# Substitutions in a minibinder against a rat PH domain

The target was the PH domain of rat FERM, ARHGEF and pleckstrin domain-containing protein 1: ENQLSGNLLRKFKNSNGWQKLWVVFTNFCLFFYKSHQDSHPLASLPLLGYSLTIPSESENIHKDYVFKLHFKSHVYYFRAESEYTFERWMEVIRSATS

The starting design was a 64-residue minibinder: METVAEAAFRFADFMGDDEPVAEIPFMYLNKKTGYYEAYYAKIRRKDGKRTATLKQLPLSFKAQ

Predicted starting complex, target first:
Amino acid sequence: ENQLSGNLLRKFKNSNGWQKLWVVFTNFCLFFYKSHQDSHPLASLPLLGYSLTIPSESENIHKDYVFKLHFKSHVYYFRAESEYTFERWMEVIRSATS
Amino acid sequence: METVAEAAFRFADFMGDDEPVAEIPFMYLNKKTGYYEAYYAKIRRKDGKRTATLKQLPLSFKAQ
């Protein structure tokens, strides 16, 4: 119920590029994999304490289905592939950040 | 075996966090116990060197 997996695109810092990752939400954490075939995550992030928001127009993110996670001075942008998966990701991530 | 500080540096590199001072929560896999443990790292970059101050957070669970 409180688990979700799928592809998300993560924005590269200081560029217009996006990295495709296989992402798993479980145990109030995000786990990042290079692909769904990999058994070892590249990184994992506990979500407690993060804020989940949608980028403003002033951030010049010209893509649909983008959300951001921020903690103190750090901002991470993620992009879903569809409105449906975007809403699903927002729902599950919101449950871990509040 | 990777230390918690080394894992913090690797996570910062993965996320592209190169600020002079970075405050980063992350999960560490303790391979001796099989548990993920949450940590908070304050990473400082000075004169081409990195140091980390670590605090363990109250979240852990068994890796699958």
């Amino acid at each position: 119920e409180n688990q979700l997996s799928g592809n998300l695109l993560r924005k590269f810092k200081n560029s217009n590029g996006w990295q495709k990752l296989w992402v798993v939400f479980t145990n109030f954490c995000l786990f990042f994999y290079k692909s769904h075939q990999d058994s070892h995550p590249l990184a994992s992030l506990p979500l407690l304490g993060y804020s989940l928001t949608i980028p403003s127009e002033s951030e010049n993110i010209h893509k649909d289905y983008v959300f951001k996670l921020h903690f103190k001075s750090h901002v991470y942008y993620f992009r879903a592939e569809s409105e449906y998966t975007f809403e699903r990701w927002m729902e599950v991530i919101r449950s871990a950040t509040s | 075996m990777e230390t918690v500080a080394e894992a913090a540096f690797r996570f910062a590199d993965f996320m592209g966090d190169d600020e002079p001072v970075a405050e980063i929560p992350f999960m560490y896999l303790n391979k001796k116990t099989g548990y993920y443990e949450a940590y908070y790292a304050k990473i400082r970059r000075k004169d081409g060197k990195r140091t980390a101050t670590l605090k363990q957070l109250p979240l852990s669970f068994k890796a699958q």

The site lay mostly on the target's strands. The binder's first helix covered target L21, F32 and L42 through L45, and the following acidic loop faced target K13 and H74. The binder's strands met target C29, F31, P46, Y50 and F71.

All structures and outcomes here came from computation, with nothing measured in an assay. Each round was built on, and compared with, the incumbent, the best design so far.

## Round 1: P25V+L54F

P25V+L54F compromised predicted affinity. Binder P25 had rested against target P46, Y50 and F71, and valine lost Y50. Position 54 made no lasting target contact either way. A poorer fit at 25 is plausible, though the two substitutions were not separated.

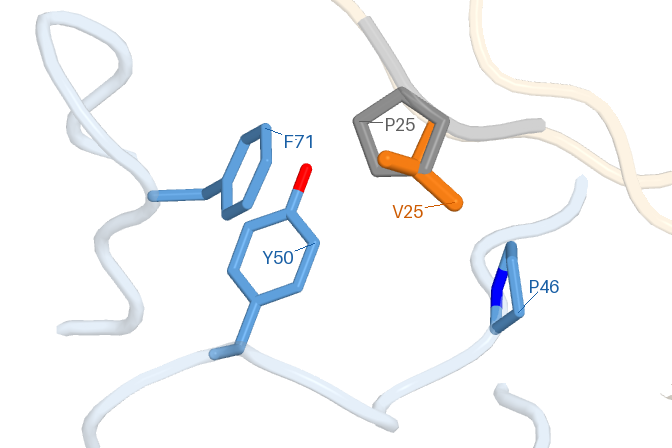
P25V beside target P46, Y50 and F71, with the old side chain gray, the new one orange and target residues blue. In every panel, a dashed line is a polar contact in that particular model; some don't hold up in repeat predictions, and the text doesn't count them.

## Round 2: F61L

Predicted affinity for the F61L variant went down. On the binder's fourth strand, F61 had spanned target N27, C29 and F31. Leucine no longer reached C29, suggesting that this patch suits a broad aromatic ring better than a smaller hydrophobic group.

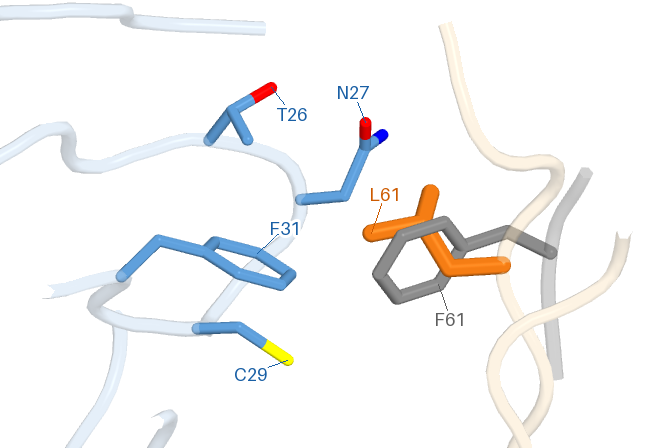
F61L with target T26, N27, C29 and F31.

## Round 3: R10L+F61I

With R10L+F61I in place, modelled binding was weaker than the incumbent's. Replacing binder R10, in the helix, removed a hydrogen bond to the target's L42 backbone. Isoleucine at 61 kept target N27 and C29 but lost F31. Either loss could have mattered.

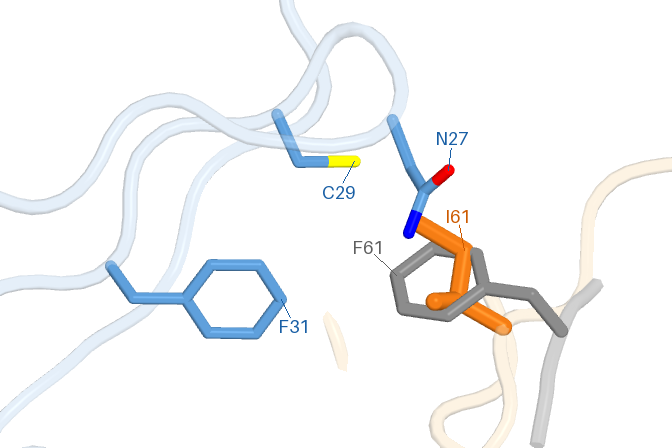
F61I with target N27, C29 and F31.

## Round 4: M27Y

M27Y impaired computed affinity. On the binder's first strand, methionine had lain against target C29, S44 and P46. Tyrosine reached target F31 and made a backbone hydrogen bond to S44, but binder P25 lost target Y50 and F71, and binder F61 lost C29. The rigid ring may have displaced its neighbours.

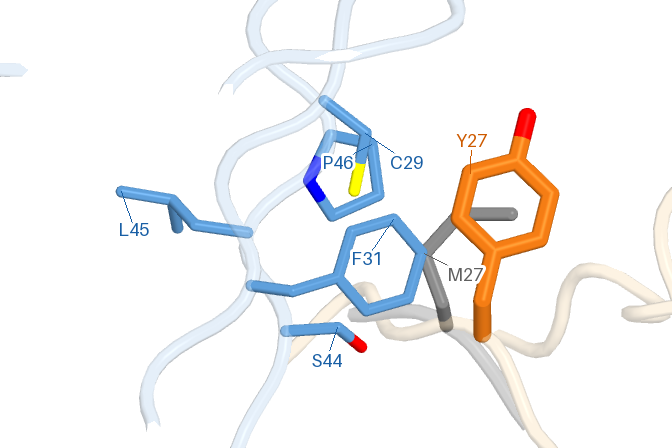
M27Y among target C29, F31, S44 and P46.

## Round 5: F14L+M27E

Predicted affinity for F14L+M27E fell sharply. Binder F14 had nestled among target L21, F32, L42 and A43. The variant could not be placed reliably, so its contacts are unknown. Shrinking that helix residue while putting a charge on the largely nonpolar patch beneath position 27 may have undermined both regions.

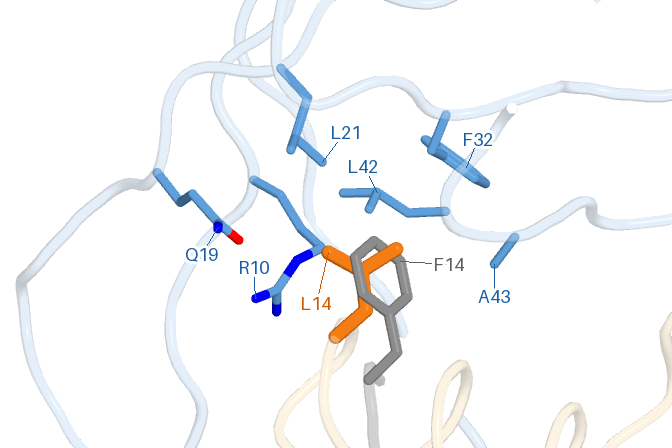
F14L with target R10, L21, F32, L42 and A43.

## Round 6: A22V+A52V

With A22V+A52V, predicted binding was stronger, and this became the incumbent. Binder position 22 only grazed target H74 before and after, and 52 had no persistent contact, so direct contacts do not explain the gain. Elsewhere, binder M15 and D17 gained hydrogen bonds to target R10 and Y76 respectively, while binder E23 lost its salt bridge to target K72.

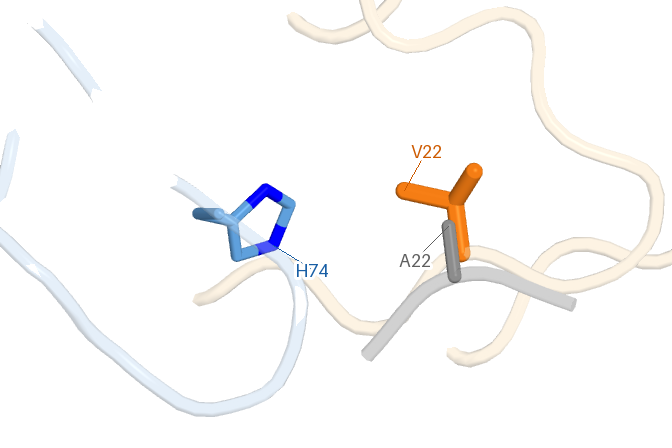
A22V beside target H74.

## Round 7: F14V+M27Y

F14V+M27Y severely compromised predicted affinity, and no dependable binding arrangement emerged. Valine is much smaller than phenylalanine and less comfortable in a helix, so it probably could not fill the space by target L21, L42 and A43. M27Y had already been unfavorable alone and may have contributed.

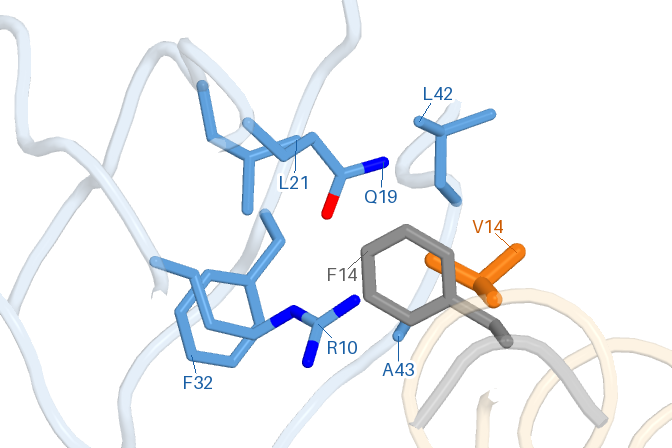
F14V with target R10, L21, F32, L42 and A43.

## Round 8: P25Q

Predicted affinity for P25Q went up, and the substitution was carried forward. Glutamine preserved proline's contacts with target P46, Y50 and F71 and added hydrogen bonds to the backbone of P46 and L48, which neither proline's nor valine's side chain can make.

Binder M27 also formed a backbone-to-backbone hydrogen bond with target S44, and binder A38 settled against target P46. Removing proline may have let the first strand align better with the target.

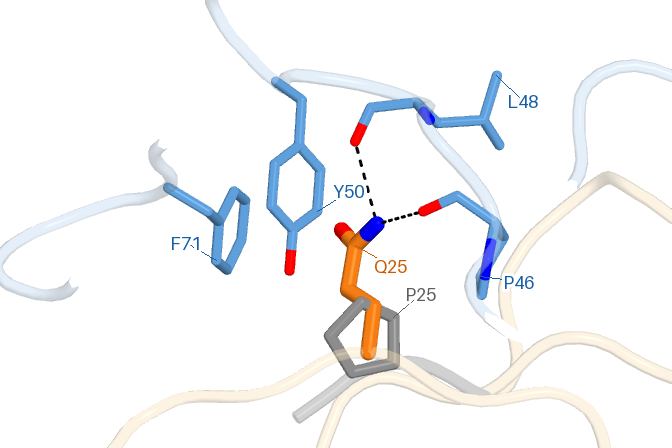
P25Q among target P46, L48, Y50 and F71.

## Round 9: F11W+F14P

With F11W+F14P, modelled binding was far weaker than the incumbent's. Binder F11 had touched target A43 and L45, whereas tryptophan met A43, S44 and Y76. Proline at 14 lost all steady contact, including a backbone hydrogen bond to target R10, and binder M15 let go of that arginine too. Proline likely distorted the helix, though tryptophan may share the blame.

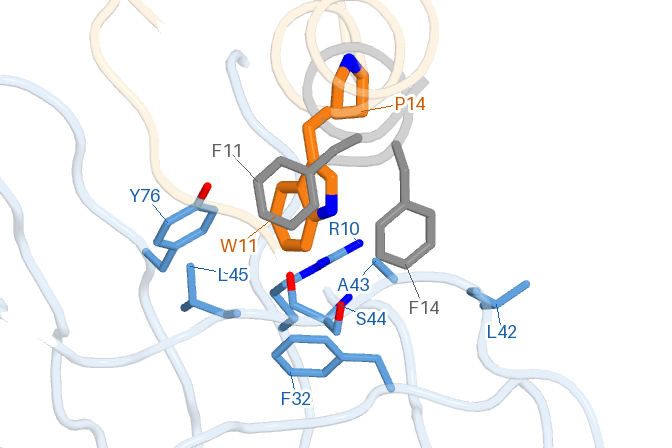
F11W+F14P with target R10, L42, A43, L45 and Y76.

## Round 10: D17F+F61Q

D17F+F61Q reduced computed affinity. In the binder's loop, phenylalanine lay against target H74 and Y76 but gave up aspartate's salt bridge to K13 and hydrogen bond to Y76. Glutamine at 61 bonded to the target's T26 backbone yet lost C29, echoing the incomplete coverage by leucine.

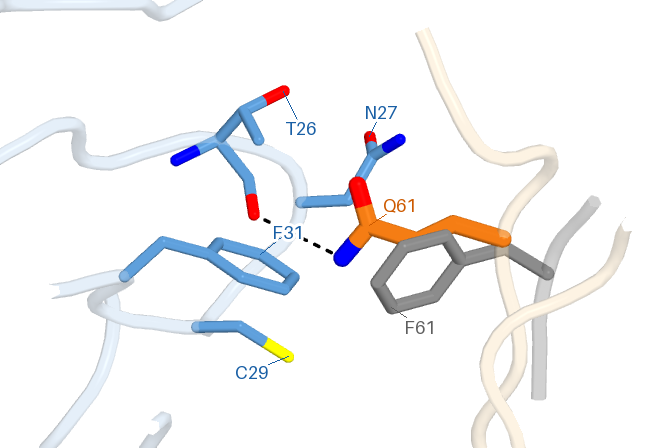
F61Q with target T26, N27, C29 and F31.

## Round 11: F11K+L59V

Predicted affinity for F11K+L59V dropped steeply. Lysine traded packing against target A43 and L45 for hydrogen bonds to Y76 and the S44 backbone. On the fourth strand, the shorter valine only brushed target L48, where leucine had rested. The new polar bonds apparently could not repay the lost hydrophobic contact.

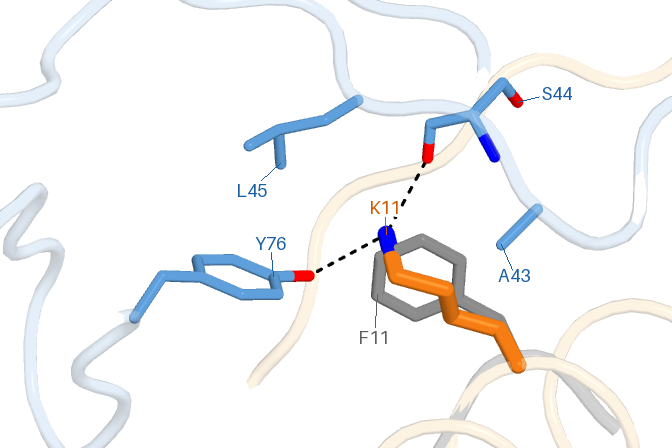
F11K with target A43, S44, L45 and Y76.

## Round 12: E23D

With E23D, binding was predicted to be weaker. This first-strand residue still touched target K72 but lost its backbone hydrogen bond to H74, and binder D17 lost its salt bridge to target K13. The charge was unchanged, which points to side-chain length or aspartate's poorer fit in strands.

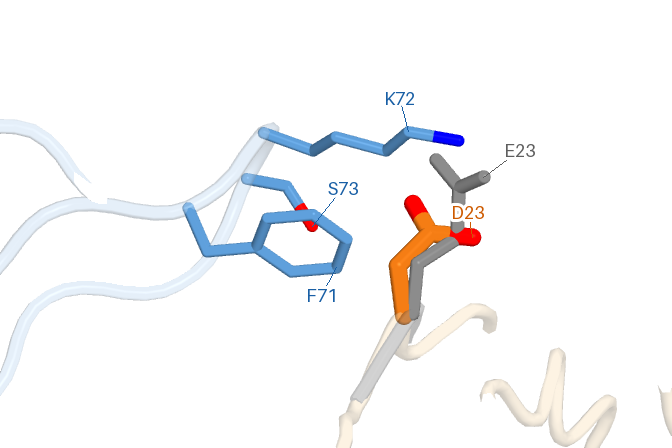
E23D beside target F71, K72 and S73.

## Round 13: D17Y+E23D

D17Y+E23D compromised predicted affinity. Tyrosine kept a hydrogen bond to target Y76 and added contact with H74, while the salt bridge to target K13 passed to binder D18. Binder D23 again lacked the backbone bond to target H74, and given round 12, it could account for the decline.

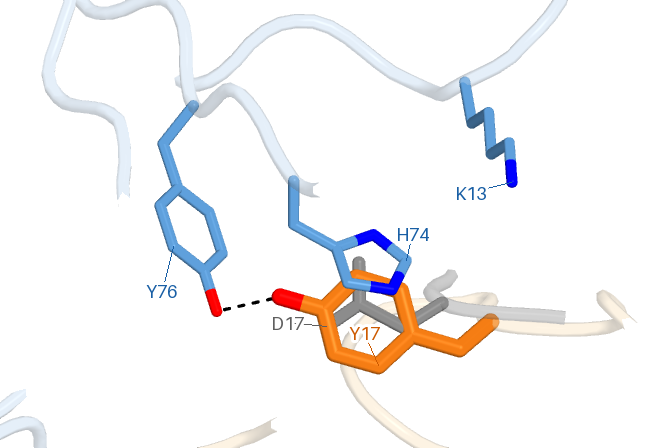
D17Y with target K13, H74 and Y76.

## Round 14: D17V

Predicted affinity for D17V stayed about the same, so the incumbent remained. Valine exchanged aspartate's links to target K13 and Y76 for contact with H74. Neighbouring acids may have compensated: binder D18 paired with target K13, and binder E19 hydrogen-bonded to target H74.

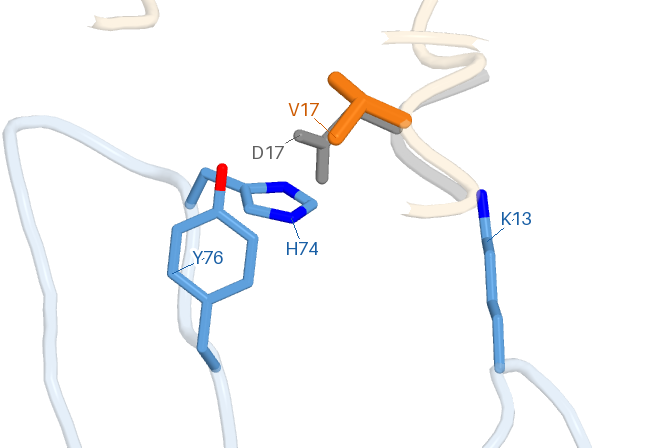
D17V with target K13, H74 and Y76.

## Round 15: F26L+Y40E

With F26L+Y40E, expected binding was much weaker. On the second strand, binder Y40 had leaned on target F71, while glutamate instead formed a salt bridge with K72. Position 26 only skimmed target S44 and P46 either way. Lost aromatic packing is one explanation, but F26L could also have disturbed the binder's fold.

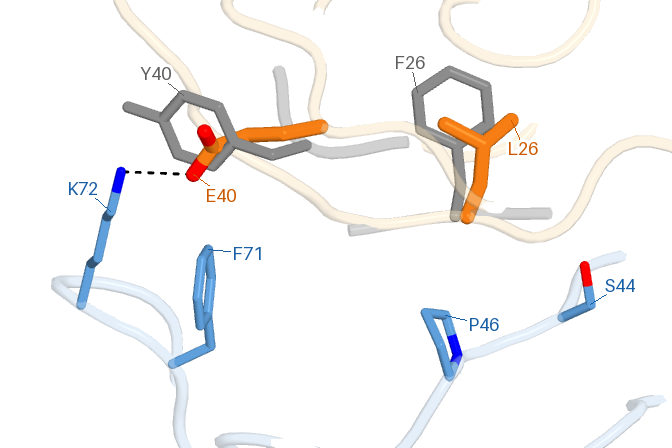
F26L+Y40E with target S44, P46, F71 and K72.

## Round 16: D17V+V22A

D17V+V22A improved predicted affinity and became the incumbent. Binder V17 again met target H74, binder D18 took up target K13, and binder M15 gained target F32. The restored A22 had no steady contact. Since D17V alone had been neutral, the reversion appears to have helped in this background, perhaps by letting the loop settle differently.

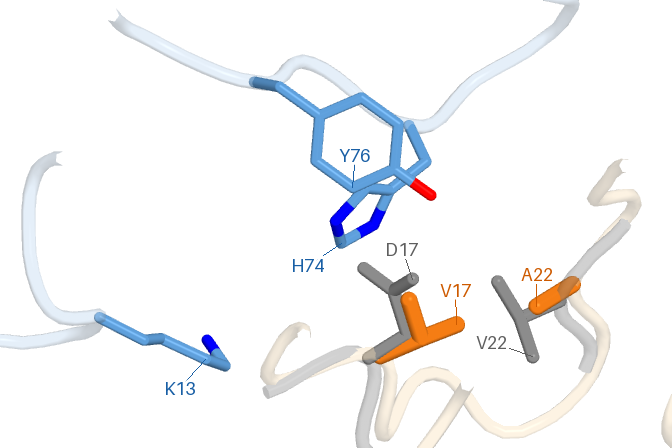
D17V+V22A with target K13, H74 and Y76.

## Round 17: V17L+F26N

Predicted affinity for V17L+F26N fell a long way, with no trustworthy placement on the target. Binder V17 had touched target H74, while F26 had only marginal contact with target S44 and P46. Both variants that replaced F26 fared very poorly, hinting at a structural role, although it was never changed alone.

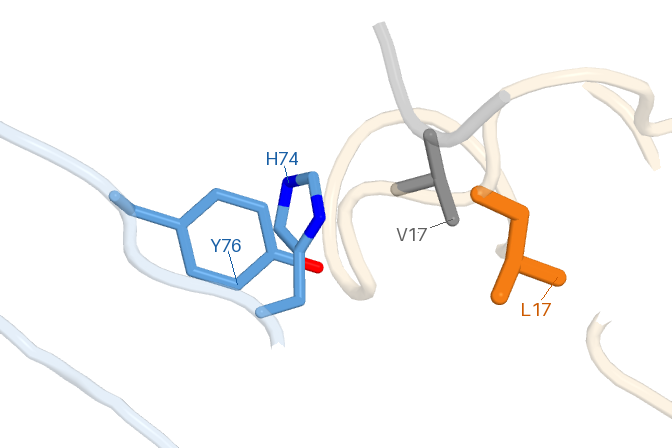
V17L laid onto the earlier design's pose, beside target H74 and Y76.

## The final design

The best design came from round 16, carried D17V+P25Q+A52V relative to the start, and had far better predicted binding than that starting design.

Final sequence: METVAEAAFRFADFMGVDEPVAEIQFMYLNKKTGYYEAYYAKIRRKDGKRTVTLKQLPLSFKAQ

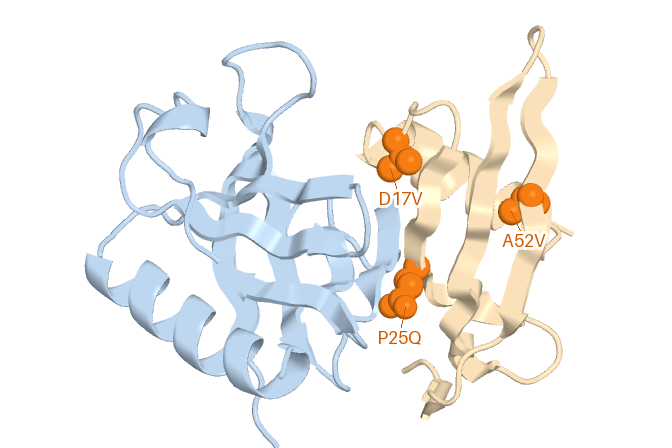
The final complex, with the target pale blue, the binder pale orange and side chains that differ from the start as orange spheres.

## What this target wants from a binder

The predictions favored a hydrophobic helix face, with binder F11 against target A43 and L45, F14 against L42 and A43, and M15 against R10, F32 and Y76. Every variant that altered F11 or F14 did far worse, although each carried a second substitution.

On the binder's strands, they favored glutamine at 25, which combined packing with hydrogen bonds to the target backbone. Single substitutions also supported flexible methionine over tyrosine at 27, glutamate over aspartate at 23, and phenylalanine over leucine at 61. Paired changes argued less directly for keeping binder F26, Y40 and L59. The loop accepted valine at 17, best with alanine at 22, while a neighbouring acid engaged target K13.

The models argued against shrinking the aromatic anchors, putting proline in the helix, and replacing hydrophobic contacts with charged side chains, even when a new hydrogen bond or salt bridge appeared.